The target was a bacterial gamma-glutamylcyclotransferase AIG2-like domain-containing protein.

Target sequence: MNTELLFSYGTLRLPEVQRNTFGRELDGRPDAIIGYDLDYVTITDPEVVALSGSDRHPILRPSAAPDAAVSGTVFAISTAELAAADDYEVDAYRRISVPLRSGARAWVYVFAE

Starting nanobody, numbered sequentially along the chain: QVQLQESGGGLVQPGGSLRLSCSASGSIFRHAIMGWYRQALGKQRELVANIFSYGDTDYIDSVKGRFTISRDNAKNMVYLQMNSLKPEDTAVYFCNAERGILASPLGPADYWGQGTQVTVSS

Backbone model:
């Protein structure tokens, strides 16, 4: 199976969430997304608000600032595990490929405007 | 609106059995960690059992071998089979769903039912 990199700045870093999403705990390494700023948008979709507990949801916006970065954790997972994460995540989010400070590229879920 | 509804509580003699049920909306139930918590009079709410979306279960030591948590994903139901009940099991039992968005920095949210009373006669 091919190895995929998945980046998280929040919920996926919790071992209980990892167990629930993948059936195992993951090994993570600190890293950062480069070339983006983390921003928030207001979402009114009742299902998304109910599942998140908030009407404020993260979105990544490209940034030209030389030090633009979003800190988080990167995990190595299988292609099958990436499919499981896609199934877990709500439809309002989509997966994009982003460059990391370490030089690798990783997947991250972002709100789909 | 979050909709978790417990049923199956009641009065039972020591050594007896009860089966608690919890129905949840499909959007909450899908991929949720489902659980049962209990709160005895004058005490803090405590975990009893969790069941993960993949079927793994965790129990507190005091109920291992006596209680069984299960889920029916087709019916969006979670159950707690309680056998060999003891007076110390007397409490309000709450269904819990823990569900979040992987992209969110806020961590998962907890959703609670109204609770169902279980009384094991003294």

All structures and binding changes here came from computer predictions, with nothing measured at the bench.

The first design was Y111H in the binder's CDR3, where the tyrosine rested on target A50 and hydrogen-bonded to the A50 and L51 backbones. The computed guess was that Y111H left binding unchanged. Histidine kept only the bond to A50, so the other contacts probably mattered little. The starting nanobody remained the best design so far.

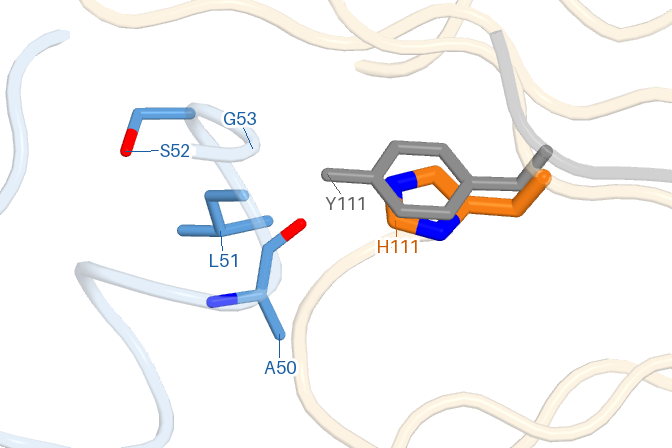
Y111H beside target A50 and L51, with the old side chain gray, the new one orange and target residues blue. Throughout, dashed lines are the polar contacts of just the one model drawn; a bond that most other predictions lack is treated as absent in the text.

F52W+S104F changed a CDR2 phenylalanine lying against target R19 and N20, and a CDR3 serine whose backbone bonded to target T11. The pair made predicted binding weaker. No reliable bound structure emerged, so crowding by either larger side chain was only a possibility.

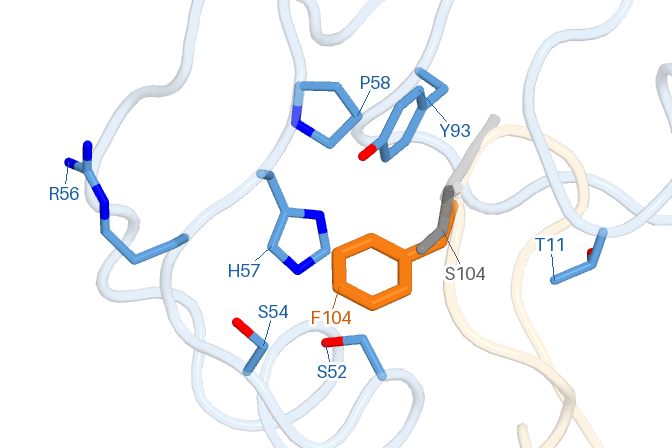
S104F near target T11, H57 and P58.

Next came Y54E+G107S. In CDR2, Y54 covered target N20, T21 and F22 and bonded to the T21 backbone, while G107 in CDR3 grazed target T11 and L14. With both in place, modelled binding was far weaker than for the best design so far. The binder's position became uncertain. Swapping a packed ring for a charge may have hurt, but neither mutation was isolated.

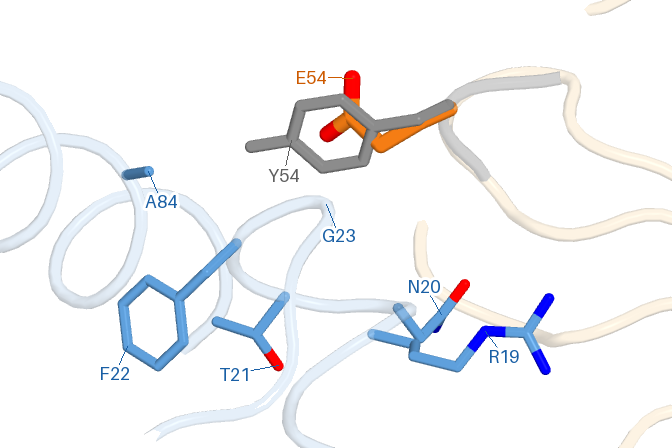
Y54E, overlaid on the earlier design's pose, near target N20, T21 and F22.

S104Q+Y111Q put glutamines in place of the serine bonded to target T11 and the tyrosine on target A50. Checked in silico, it looked like a major downgrade, with no trustworthy pose. Since position 111 had tolerated histidine, I suspected 104, though glutamine could have behaved differently at 111.

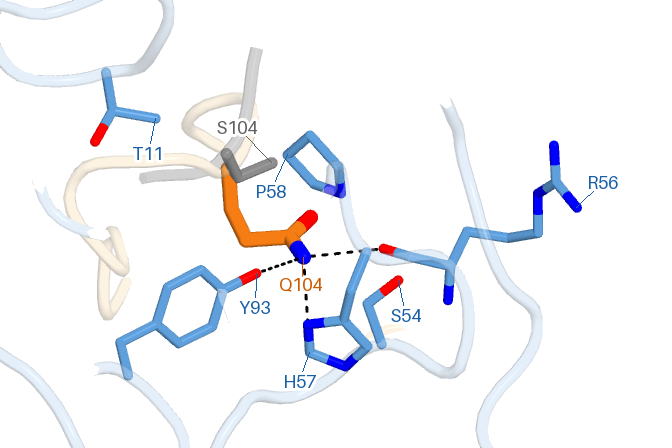
S104Q near target T11, R56 and H57.

S104W+P105R replaced the same serine and the neighboring proline, which sat against target Y40 and P58. The computed guess was that this weakened binding. The complex was too uncertain to interpret, although added bulk or the loss of proline's rigidity could have disturbed the loop.

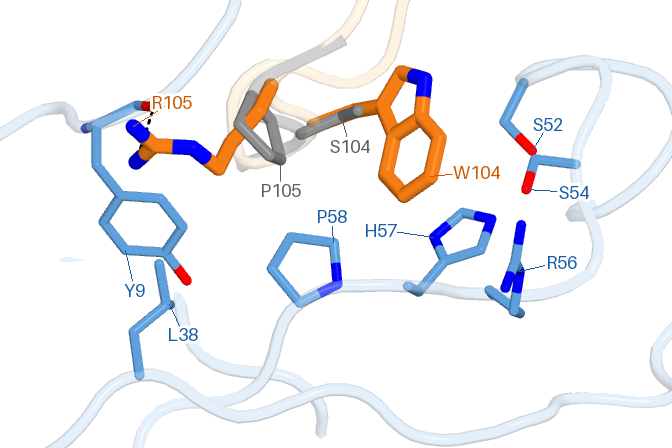
S104W+P105R near target Y9, H57 and P58.

R30E reversed a CDR1 charge that formed a salt bridge with target D87. It made no real difference to predicted binding. The glutamate now sat near a like charge, which suggested that this pairing contributed little, perhaps because water screened it.

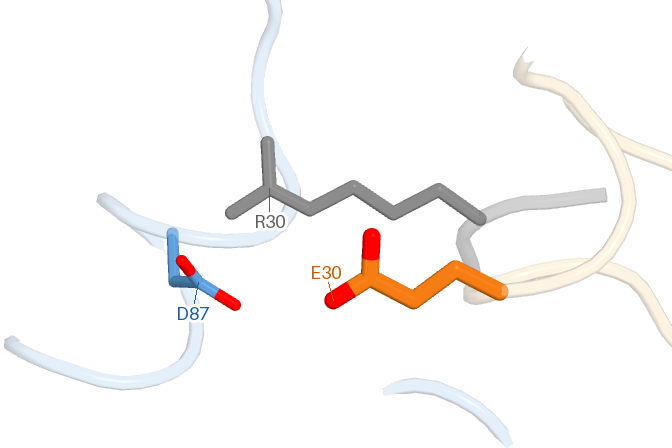
R30E beside target D87.

S27T+G107A added a methyl group each to a CDR1 serine skimming target E47 and L51 and the glycine skimming target T11 and L14. Modelled binding stayed about level with the best design so far. T27 settled against E47 and L51, while A107 only brushed T11. Both positions seemed peripheral.

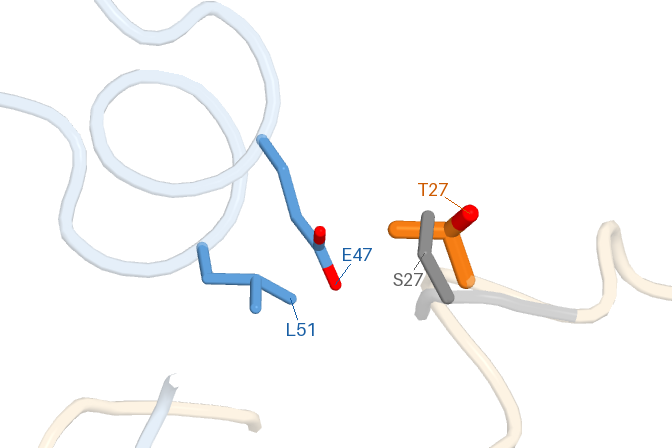
S27T beside target E47 and L51.

G100L+L102M altered the middle of CDR3. G100 bonded through its backbone to target Y88, and L102 nestled against target A85, Y88 and E89, with a backbone bond to E89. In silico, this looked like a downgrade. There was no dependable pose to show which mutation was responsible.

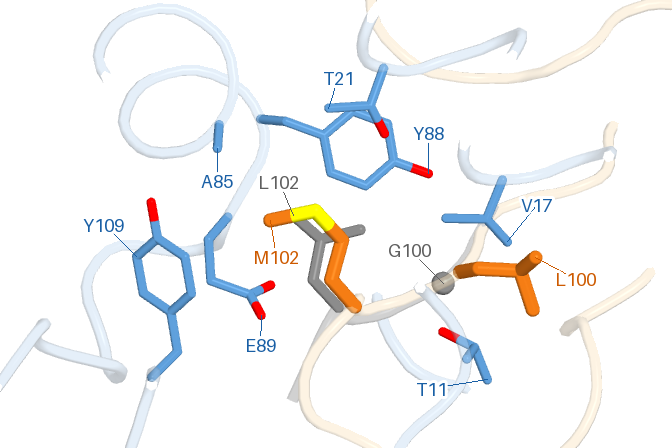
G100L+L102M near target T11, Y88 and E89.

I33F+R99N changed a CDR1 isoleucine touching target N20 and a CDR3 arginine bonded to the target Y88 backbone. The computed guess was weaker binding. The ring might have been too large or the asparagine too short, but the model gave no convincing placement to check.

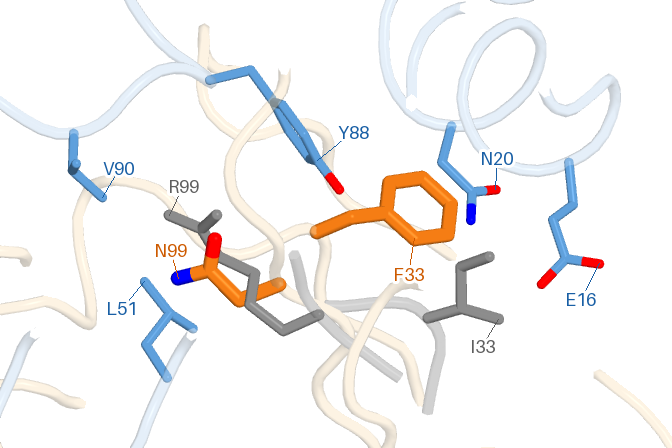
I33F+R99N near target N20 and Y88.

E98R+I101T came next, both in CDR3. E98 sat near the like-charged target E16, while I101 contacted target S52, V90 and Y93 and made a backbone bond to T11. The pair made predicted binding stronger and became the best design so far. R98 formed a salt bridge with E16, and T101 kept the isoleucine's partners. Turning repulsion into attraction was the likeliest explanation, though neither mutation was tested alone.

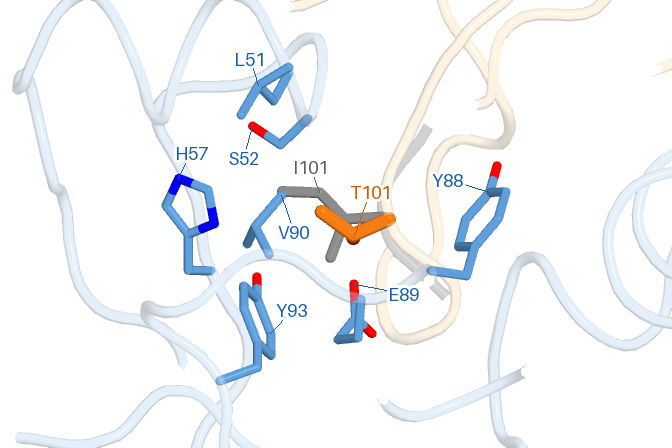
I101T near target S52, V90 and Y93.

F52L+L102M was built on that design. F52 now lay against target E16, R19 and N20, while L102 touched target T21, A85, Y88, E89 and Y109 and made backbone bonds to T11, L12 and E89. With the pair in place, modelled binding was weaker than for the best design so far. L52 missed E16, M102 traded its bond to L12 for one to target S8, and other CDR3 bonds to T11 and E89 disappeared. Either mutation could have been responsible.

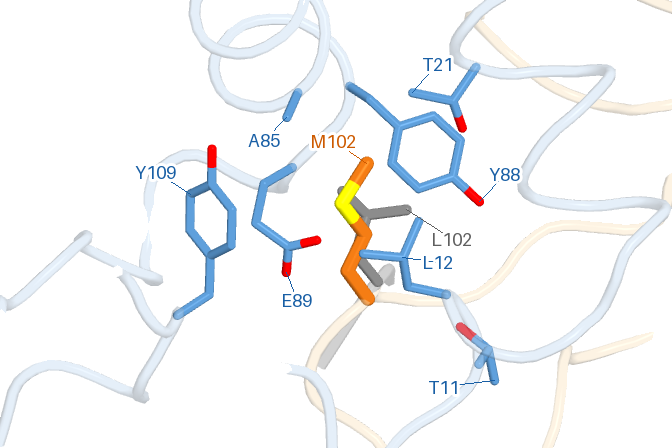
L102M near target T11, L12 and Y88.

G100Y+T101I replaced the glycine bonded to target Y88 and restored the isoleucine where threonine touched target S52, V90 and Y93. Checked in silico, it looked like an upgrade and was carried forward. Y100 spread across target T11, L14, E16 and V17 and hydrogen-bonded to E16, while I101 met the greasy side chains of target V48, L51 and V90, plus Y93. Better hydrophobic coverage probably helped, but the credit could not be divided. The earlier failure of the pair containing leucine at 100 suggested that bulk alone was not enough.

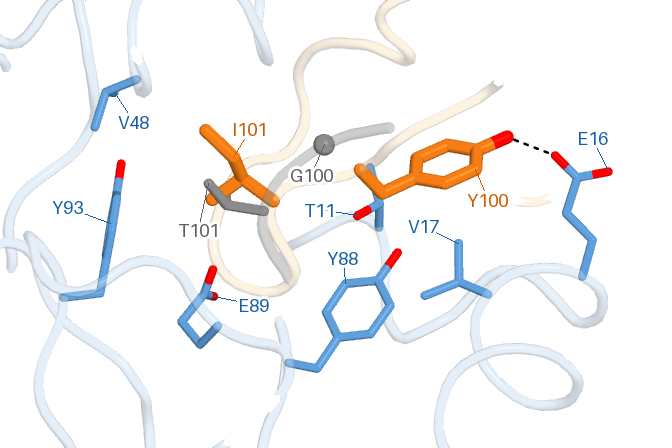
G100Y+T101I near target E16, V17, V48 and Y93.

L102M was then tried alone. The leucine lay against target L12, A85, Y88 and E89, with backbone bonds to T11, L12 and E89. The computed guess was that L102M strengthened binding, making this the best design so far. Methionine kept all of those and reached target Y109, while binder S104 regained a bond to T11. Its flexible chain may have fitted this pocket better, at least with Y100 present, since both earlier pairs containing it had fared worse.

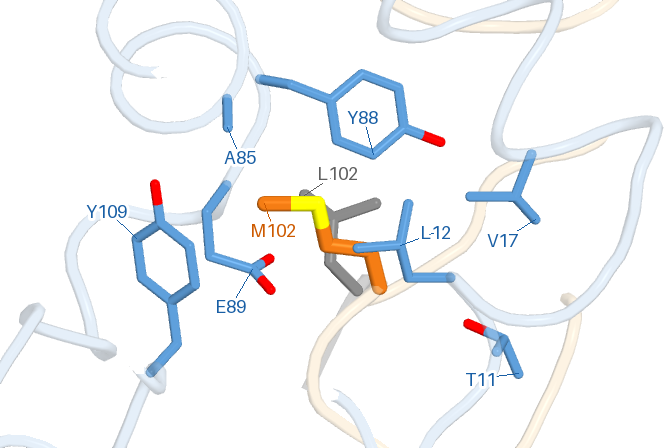
L102M near target L12, Y88 and Y109.

F52L, also alone, removed the ring lying on target E16, R19 and N20. It made predicted binding weaker. Leucine again missed E16, and binder R98 lost its salt bridge to that residue. The ring probably supported this whole patch, which could also have explained the result for F52L+L102M.

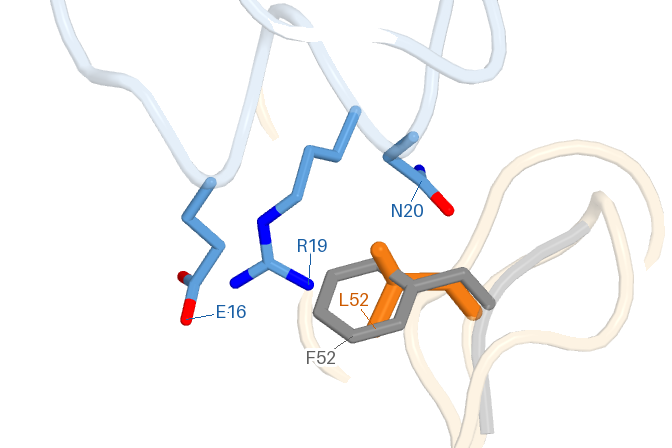
F52L beside target E16, R19 and N20.

S104R lengthened the serine whose backbone bonded to target T11. With it in place, modelled binding was far weaker than for the best design so far. Arginine kept the backbone-to-backbone bond and touched target P58, but the other T11 bond vanished and binder P105 left target Y9 and G10. Every larger residue tried at 104 had appeared in a weaker design, so space there was probably tight.

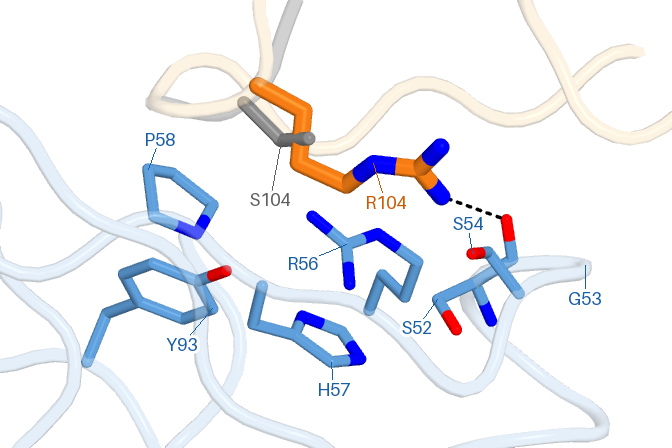
S104R near target R56, H57 and P58.

Y100K+A103D put charges in place of the tyrosine covering target T11, L14, E16 and V17 and an alanine that touched target Y93 and Y109 and bonded through its backbone to E89. In silico, this looked like a major downgrade. K100 made no salt bridge with E16 and lost L14. D103 bonded to target S8 and the backbone from Y9 to L12, while binder M102 lost its bonds to T11 and L12. The aspartate may have competed for that backbone, though losing the ring could also have been costly.

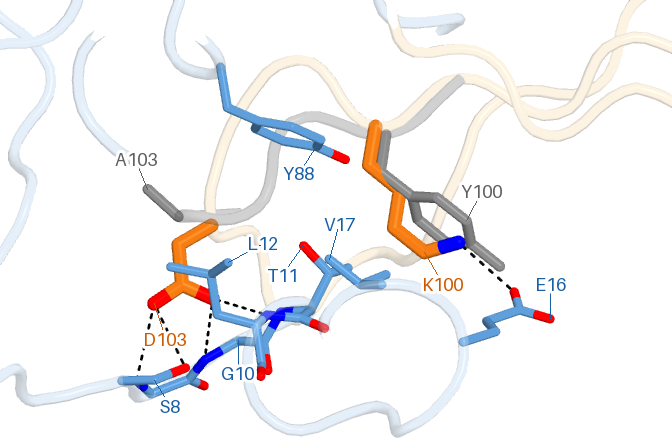
Y100K+A103D near target S8 to L12, E16 and V17.

A103S added just a hydroxyl to the alanine beside target E89, Y93 and Y109. The computed guess was that binding stayed the same, so alanine was retained. Serine gained a side-chain bond to E89 but lost touch with Y109, and the two effects perhaps cancelled.

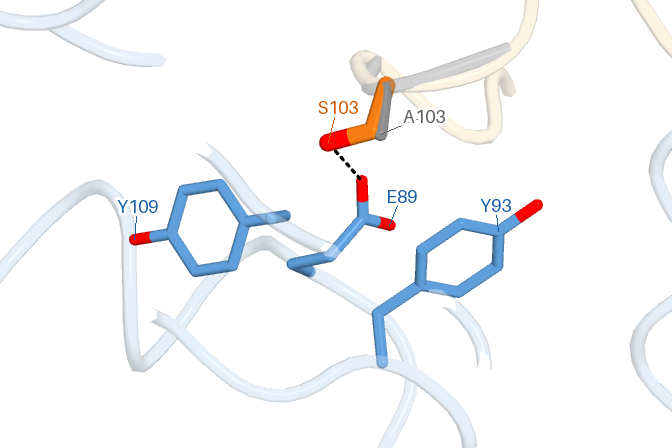
A103S beside target E89, Y93 and Y109.

F52Y+S53T changed the ring on target E16, R19 and N20 and the adjacent serine, which hydrogen-bonded to N20. The pair made predicted binding no different. Y52 added a bond to R19, and T53 kept the N20 bonds while packing against it. The new contacts apparently added little to what the originals already supplied.

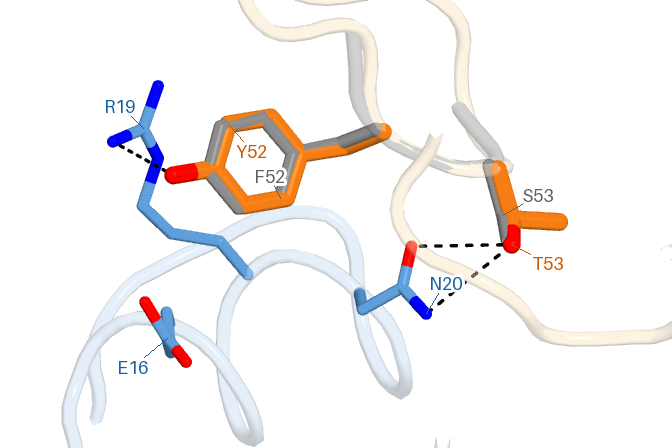
F52Y+S53T beside target E16, R19 and N20.

The best design overall carried E98R+G100Y+L102M. It had a confidently modelled interface and was predicted to bind far better than the start.

Final sequence: QVQLQESGGGLVQPGGSLRLSCSASGSIFRHAIMGWYRQALGKQRELVANIFSYGDTDYIDSVKGRFTISRDNAKNMVYLQMNSLKPEDTAVYFCNARRYIMASPLGPADYWGQGTQVTVSS

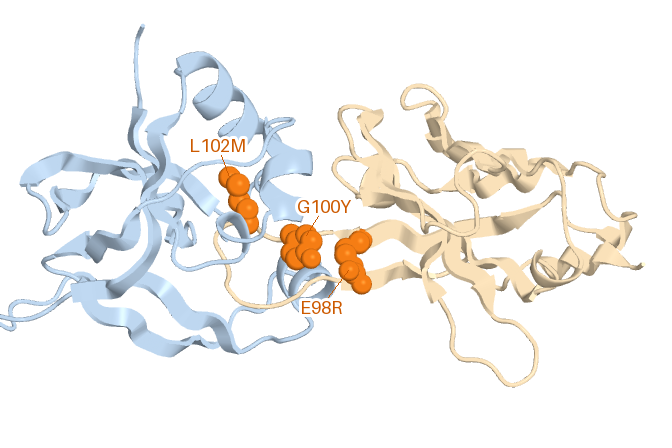
The final complex, with the target pale blue, the binder pale orange and side chains differing from the start as orange spheres.

For this target, the predictions favored a CDR3 whose backbone at 101 to 104 bonded to target T11, L12 and E89. Around that anchor, the best design had arginine at 98 facing target E16, tyrosine at 100 over L14 and V17, isoleucine at 101 against V48 and V90, and methionine at 102 reaching Y109. Only the methionine's benefit was isolated, and it appeared to depend on its neighbors.

They also favored small residues at binder 103 (alanine or serine) and 104 (serine), phenylalanine or tyrosine at 52, and serine or threonine at 53 to bond with target N20. Binder positions 27, 30 and 111 tolerated some change. The clearest things to avoid were bulk at 104 and leucine at 52. Charges at 54, 100 or 103 appeared only in pairs, but those designs were predicted to bind far more weakly.